Designing a minibinder against the ribosome maturation factor RimM

A tyrosine on a loop of RimM, just after a proline and near several aliphatic side chains, was the landmark of this binding site. Our target was RimM from the Bacteroidota/Chlorobiota group, and our binder was a helical protein of 73 residues.

The target sequence: MSNPSPSGFMSIGHIDRAHGLQGEVKVIWELPDPSVIHNQENLVVFLKNNRGDLYPLRVLSIRTENKRNSVLFFVTFDQIANRSQAEAIQHHRLFIDTHLYDDWTHSAPEKNNNYDGFTAFDENGKLIGTIVPTDTPSVQPLVQVATTKGSLLIPLVEPYLVEINTTEQTIQFSNVDNLLDL

The starting binder: SPPKTEKELLQEFWDAYMAASKKAKSLKKKLAVARAFIRGYKRRQRLRRAGEPIDLEGIIEEFIAEAEAINNQ

The predicted pose of the binder on its target:
Amino acid sequence: MSNPSPSGFMSIGHIDRAHGLQGEVKVIWELPDPSVIHNQENLVVFLKNNRGDLYPLRVLSIRTENKRNSVLFFVTFDQIANRSQAEAIQHHRLFIDTHLYDDWTHSAPEKNNNYDGFTAFDENGKLIGTIVPTDTPSVQPLVQVATTKGSLLIPLVEPYLVEINTTEQTIQFSNVDNLLDL
Amino acid sequence: SPPKTEKELLQEFWDAYMAASKKAKSLKKKLAVARAFIRGYKRRQRLRRAGEPIDLEGIIEEFIAEAEAINNQ
């Protein structure tokens, strides 16, 4: 899947919605390893204005809330101090400099199974979805597939893995219906 | 002996999954073992994303016990 980013910048997620009255926003990270976010001093992210130009926002705080099998991230920015300002940036994508992104993702070849963007099919050729970034350790070969019903995590081994086609950028799976309830 | 690294423990978790899956003699059992592994994997992911401490040895032990129960059914 093509997801064009401005030159020199990488998408790292998006703002879902304003939270509370003090300028906090819920952020959905689309990073392989979101834990790096906690260790950043003076983090600056970028949003697009109505003309498509990137402008910076300095992150003041990041906090998390654990909910069952998920983690919610709430972020404040020094330029966003109230709910009205937070609502103005809802649904915007967040970007960072490509060099910082490379540092976060360790773009060195330690990851030998990067199938992000590949299309996943079942044993009958039916579309399952698209493989998306996740923080999978290199020693645990799993992929995360975005489907119409939600996110699906699949081990790249039997009985699930049938074929990886790097030329066509596809992966064929079988027996994945039983993993949808996780 | 020195404490195991996180990478070593992640490898042990994967190896335990592969061993339990190989021992499982039916597709139903293999799928149940995979589901057990994925639950432990997701628990680790959630804790990591939250910046919380991870008892990975405990996660592995829970998986091994669950996989043994599955394979003894």

Nothing here was measured: the structures were predicted, and each effect came from comparing the computed interfaces.

At the outset, the binder's first helix laid Leu10, Trp14, Tyr17 and Met18 against target residues including Pro137, Pro141, Pro155 and Val157. Its second helix ran from the landmark, Tyr160, past target Leu182 and Leu153 to Asp135. Each candidate was made from the working design, the best so far, and compared with it.

1. With asparagine in place of Leu31 and glycine in place of Glu52, the binder was predicted to hold RimM far more loosely. Leu31 had rested against target Tyr160 and Asn178, while Glu52 lay in a loop without a lasting contact. The candidate had no reliable placement. Lost nonpolar packing was a plausible cause, though glycine could also have loosened the loop.

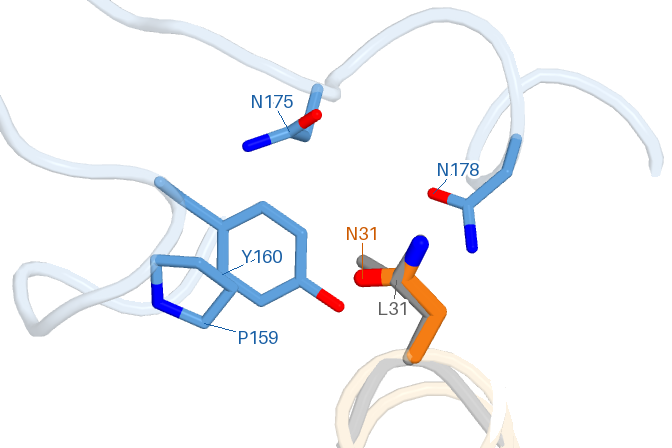
Asparagine in place of Leu31, overlaid on the earlier pose near target Tyr160 and Asn178, with the old side chain gray, the new one orange and target residues blue. Dashes in these pictures mark polar contacts in a single prediction; some don't hold up in repeat predictions, and the text doesn't count them.

2. Tryptophan in place of Ile38, with glutamine in place of Arg49, appeared highly detrimental to predicted binding. Ile38 had nestled against target Leu179 and Leu182, whereas Arg49 had no regular partner. The new pose was uncertain, so we could only suspect that an indole ring was too large for that leucine patch.

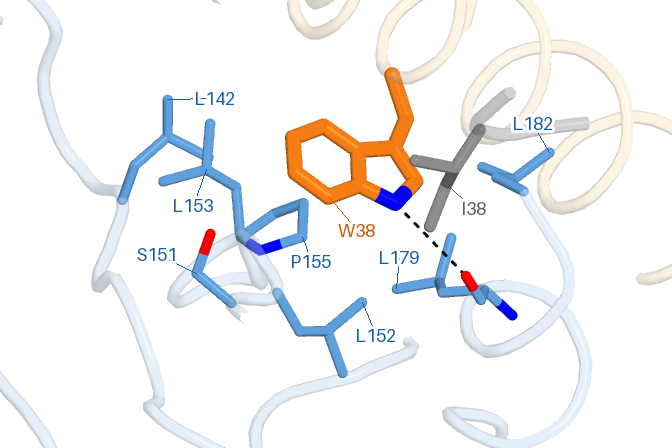
Tryptophan in place of Ile38, with target Leu153, Leu179 and Leu182.

3. Phenylalanine in place of Leu31 and glutamine in place of Arg46 were expected to lower affinity sharply. Arg46 had made no steady contact, and no convincing complex emerged. Phenylalanine kept position 31 nonpolar, so perhaps shape also mattered beside target Tyr160.

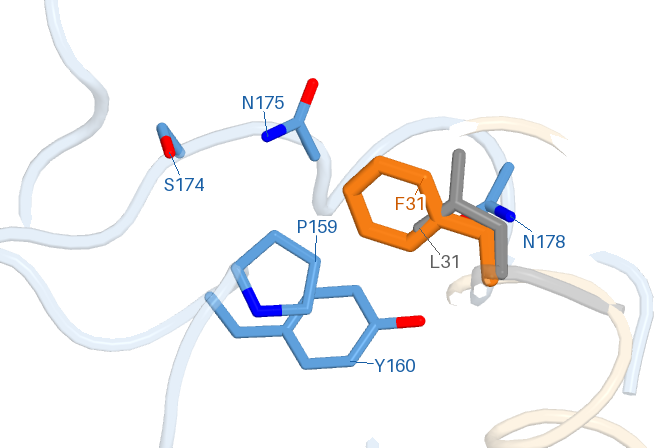
Phenylalanine in place of Leu31, overlaid on the earlier pose near target Tyr160 and Asn178.

4. Given tyrosine in place of Leu31, leucine in place of Arg35 and glutamine in place of Arg48, the modelled complex was much less stable. Arg35 had hydrogen-bonded to the backbone of target Asn178 and leaned on Leu182, while Arg48 had only grazed Asp135. Leucine's side chain could not supply that bond, but without a trustworthy pose we could not separate this from the other mutations.

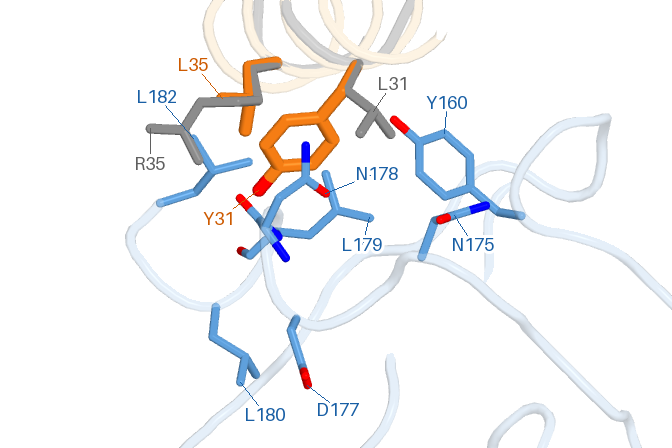
Tyrosine in place of Leu31 and leucine in place of Arg35, overlaid on the earlier pose near target Tyr160, Asn178 and Leu182.

5. After methionine went in place of Leu10, phenylalanine in place of Leu27 and lysine in place of Arg44, the predicted grip was far looser. Leu10 had met target Pro137 and Gln140, Leu27 had met Pro159 and Asn175, and Arg44 had brushed Pro137. The candidate could not be positioned reliably, possibly because the larger side chains fitted poorly.

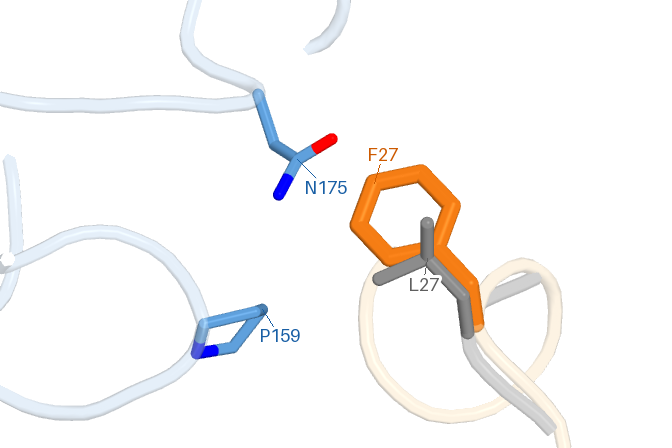
Phenylalanine in place of Leu27, overlaid on the earlier pose near target Pro159 and Asn175.

6. Alanine in place of Lys7, glutamate in place of Tyr17 and arginine in place of Ile38 appeared very damaging to computed binding. Lys7 had skimmed target Glu110 and Val139, and Tyr17 had covered Pro155. No dependable pose remained. Charges now replaced the side chains facing that proline and the target's leucines, where burying them would probably have been costly.

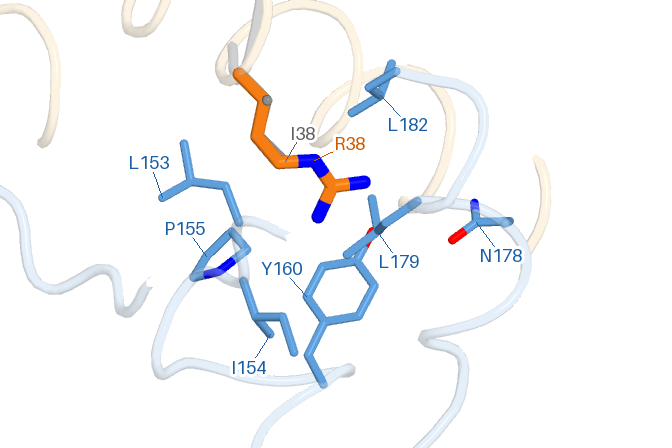
Arginine in place of Ile38, overlaid on the earlier pose near target Pro155, Leu179 and Leu182.

7. Phenylalanine in place of Leu31, arginine in place of Gln45 and aspartate in place of Glu52 were expected to reduce affinity greatly. Gln45 had hydrogen-bonded to target Asp135. Arginine might have paired with that acid, yet the placement was again doubtful. Suspicion fell on the phenylalanine shared with candidate 3, although it was never tried alone.

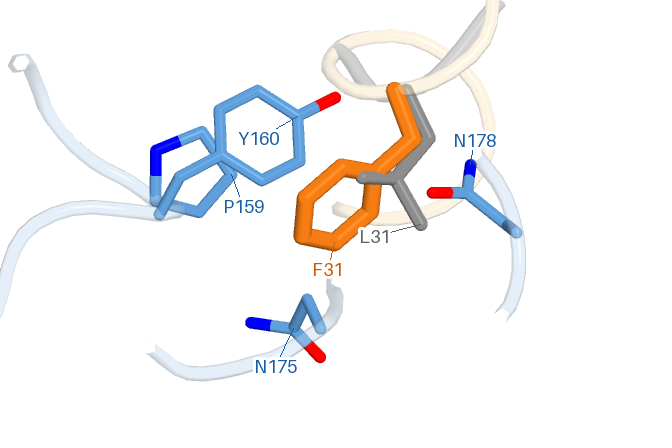
Phenylalanine in place of Leu31, overlaid on the earlier pose beside target Pro159, Tyr160 and Asn178.

8. Once the binder had alanine in place of Leu10 and glutamate in place of Arg39, the complex was predicted to be less stable. It adopted a different pose, with Ala10 away from target Pro137 and Gln140 and just reaching Asn42. Position 39 lost its faint contact with target Leu182. Shrinking the leucine may have removed an anchor, or the new acid may have been unwelcome near the target's acidic chain end.

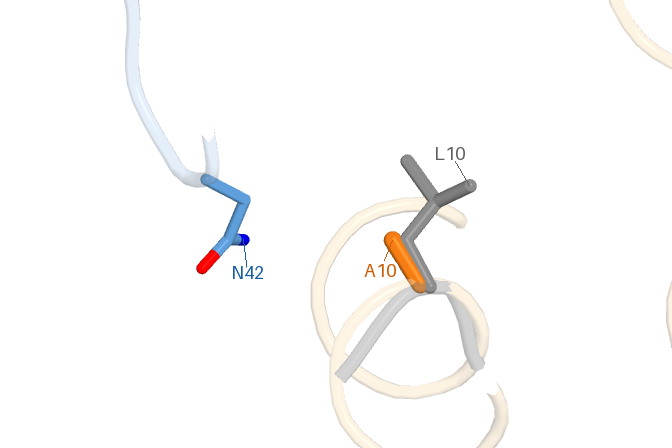
Alanine in place of Leu10 near target Asn42, with the old binder overlaid on the new pose.

9. With valine in place of Lys30, the modelled binder held on more loosely. The lysine had grazed target Tyr160, while the valine, in a different pose, grazed target Tyr55. Such light contacts did not explain the result, though valine's poor helix propensity may have contributed. The starting binder remained the working design.

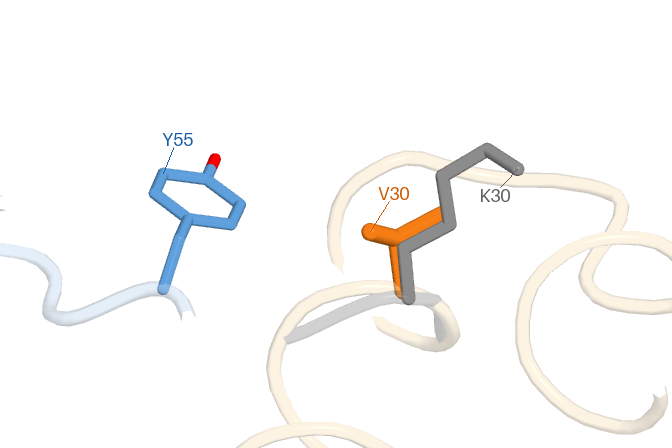
Valine in place of Lys30 near target Tyr55, with the old binder overlaid on the new pose.

10. Isoleucine in place of Arg44 appeared beneficial to predicted binding. The arginine had brushed target Pro137, and the isoleucine had no steady partner, so the benefit was presumably indirect. Binder Trp14 gained packing with target Pro155, and Arg35 with Asn178, while Leu10 let go of Gln140 and Leu27 of Asn175. This became the working design.

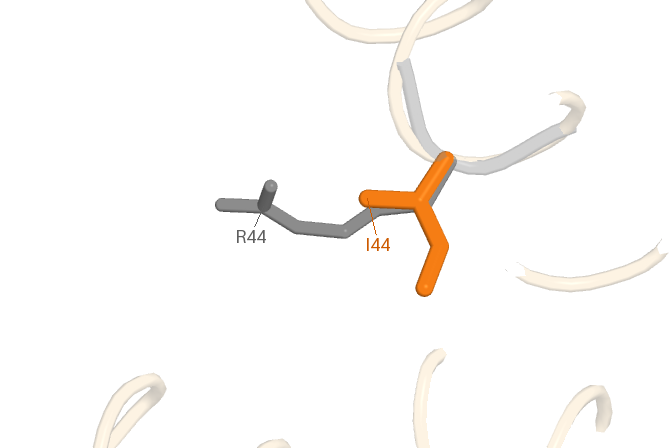
Isoleucine in place of Arg44, with the old binder overlaid on the new pose and no target residue near enough to draw.

11. Phenylalanine in place of Tyr17 was expected to lower affinity. Both rings lay on target Pro155, but the pose shifted. Binder Leu31 lost target Asn175 as Leu27 regained it, Ile38 picked up Leu179, and Gln45 hydrogen-bonded to Gln144. These exchanges offered no clear explanation, and we kept the tyrosine.

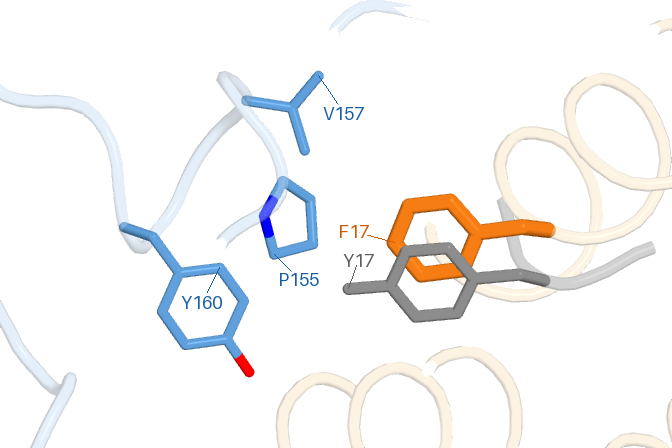
Phenylalanine in place of Tyr17, with target Pro155, Val157 and Tyr160.

12. Given isoleucine in place of Met18 and histidine in place of Tyr41, the computed complex was far less stable. Methionine had sat firmly on target Val157, which isoleucine hardly reached. Tyr41 had hydrogen-bonded to target Thr136 and Gln140 and packed against both, as well as Leu142 and Leu153. Histidine kept only the Gln140 bond and the Leu142 packing. The pose shifted, and new contacts elsewhere apparently could not compensate for the shorter side chains.

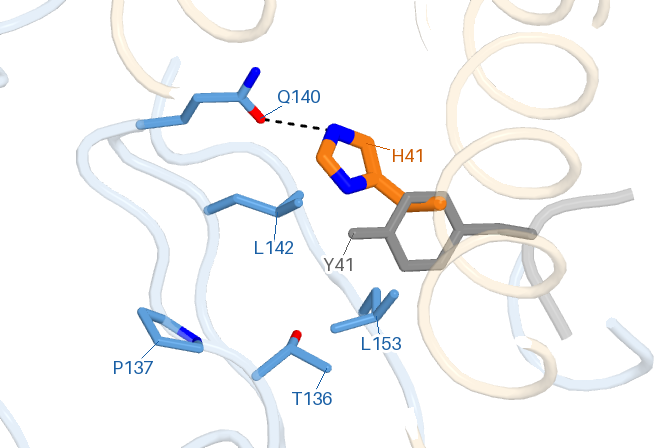
Histidine in place of Tyr41, with target Thr136, Gln140, Leu142 and Leu153.

13. With arginine in place of Lys22 and tyrosine in place of Arg48, the binder was predicted to hold on more tightly. Neither residue at position 22 engaged RimM steadily. Arg48 had skimmed target Asp135 and Pro137, whereas tyrosine settled onto Thr136 and Pro137. Aromatic rings pack well against proline, making this the likelier contributor. Binder Gln45 also gained a hydrogen bond to target Gln144, while Tyr41 gave up packing with Thr136. Both mutations entered the working design.

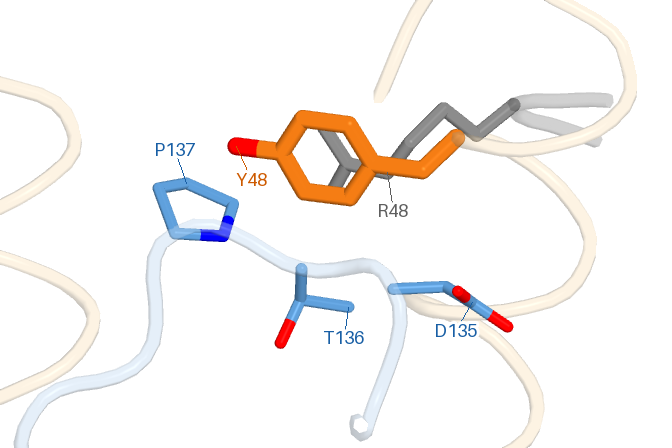
Tyrosine in place of Arg48, with target Asp135, Thr136 and Pro137.

14. Phenylalanine in place of Tyr17, methionine in place of Ser21 and lysine in place of Leu31 together appeared favorable for modelled binding. Phe17 extended its packing from target Pro155 to Val157. Met21 lightly touched target Val157, Glu158 and Pro159, where serine had made no steady contact. Lys31 left target Tyr160 but kept its packing with Asn175 and Asn178 and its backbone bond to Asn178, and added a hydrogen bond to Asn175. Its flexible stem and polar tip seemed suited to those asparagines. Elsewhere, binder Lys30 gained Pro159, while Ile38 lost Pro155 and Gln45 lost Gln144. All three mutations were carried forward, with no individual credit, and the phenylalanine's earlier showing suggested that context mattered.

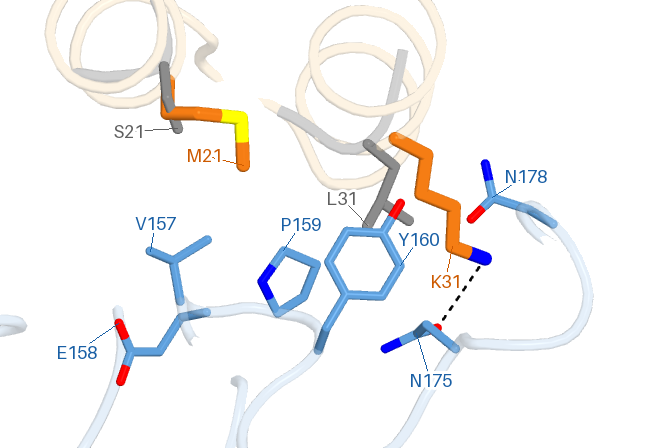
Lysine in place of Leu31 and methionine in place of Ser21, with target Val157, Pro159, Tyr160, Asn175 and Asn178.

15. Methionine in place of Leu10, tyrosine in place of Phe17 and asparagine in place of Ile38 were expected to weaken affinity severely. Leu10 had rested on target Pro137 and Val139, Phe17 on Pro155 and Val157, and Ile38 on Leu153 and Leu182. No credible pose was found. A small amide probably suited those target leucines poorly, though Met10 had also featured in candidate 5.

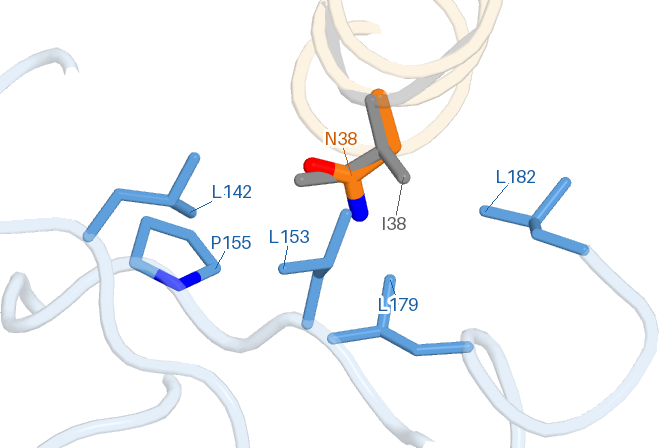
Asparagine in place of Ile38, overlaid on the earlier pose near target Leu153, Leu179 and Leu182.

16. With glutamate in place of Lys7 and serine in place of Met21, the predicted complex was less stable. Lys7 had formed a salt bridge with target Glu110, and Met21 had brushed the stretch from Val157 to Pro159. Neither replacement kept a steady contact, although binder Ile38 regained Pro155. Charge repulsion, lost packing or both could have been responsible.

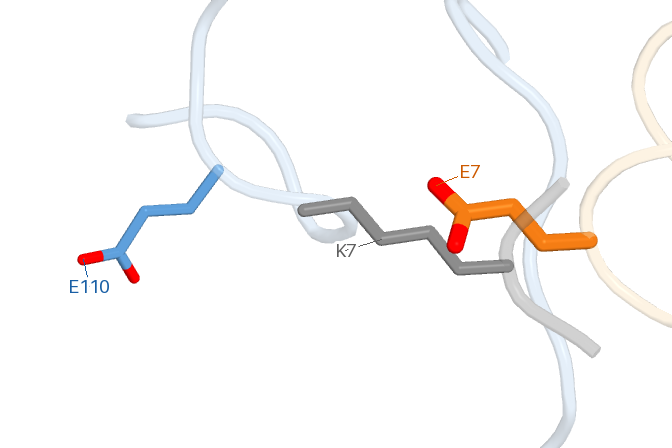
Glutamate in place of Lys7, with target Glu110.

Candidate 14 was the best overall, with a confidently modelled interface and far better predicted binding than the start. It carried the new residues Phe17, Met21, Arg22, Lys31, Ile44 and Tyr48.

The final binder: SPPKTEKELLQEFWDAFMAAMRKAKSLKKKKAVARAFIRGYKRIQRLYRAGEPIDLEGIIEEFIAEAEAINNQ

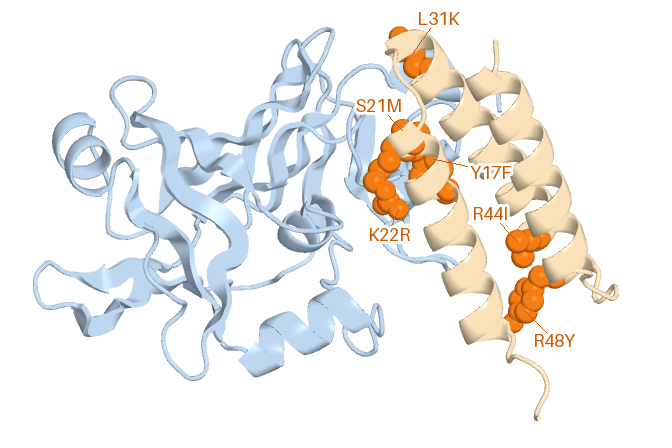
The final complex, with RimM pale blue, the binder pale orange and the side chains that differ from the start as orange spheres.

So what did RimM want? The predictions favored a nonpolar core: binder Leu10 on target Pro137 and Val139, Trp14, Phe17 and Met18 around Pro155 and Val157, Ala34 against Tyr160, Phe37 on Leu142, and a medium aliphatic side chain at 38 against Leu153 and Leu182. They favored tyrosines at binder positions 41 and 48, along the target loop bearing Pro137. At the rim they favored long polar side chains, with Lys31 reaching Asn175 and Gln45 reaching Thr136, and positive charges, with Lys7, Arg35 and Arg49 pairing with target Glu110, Asp181 and Asp135. Away from direct contact, isoleucine was preferred to arginine at 44.

The predictions argued against valine at 30. Less certainly, since these mutations came in groups, they disfavored rings or a short amide at 31, bulky or polar residues at 38, replacing Leu10, shortening Met18 or Tyr41, and acids at 7, 17 or 39.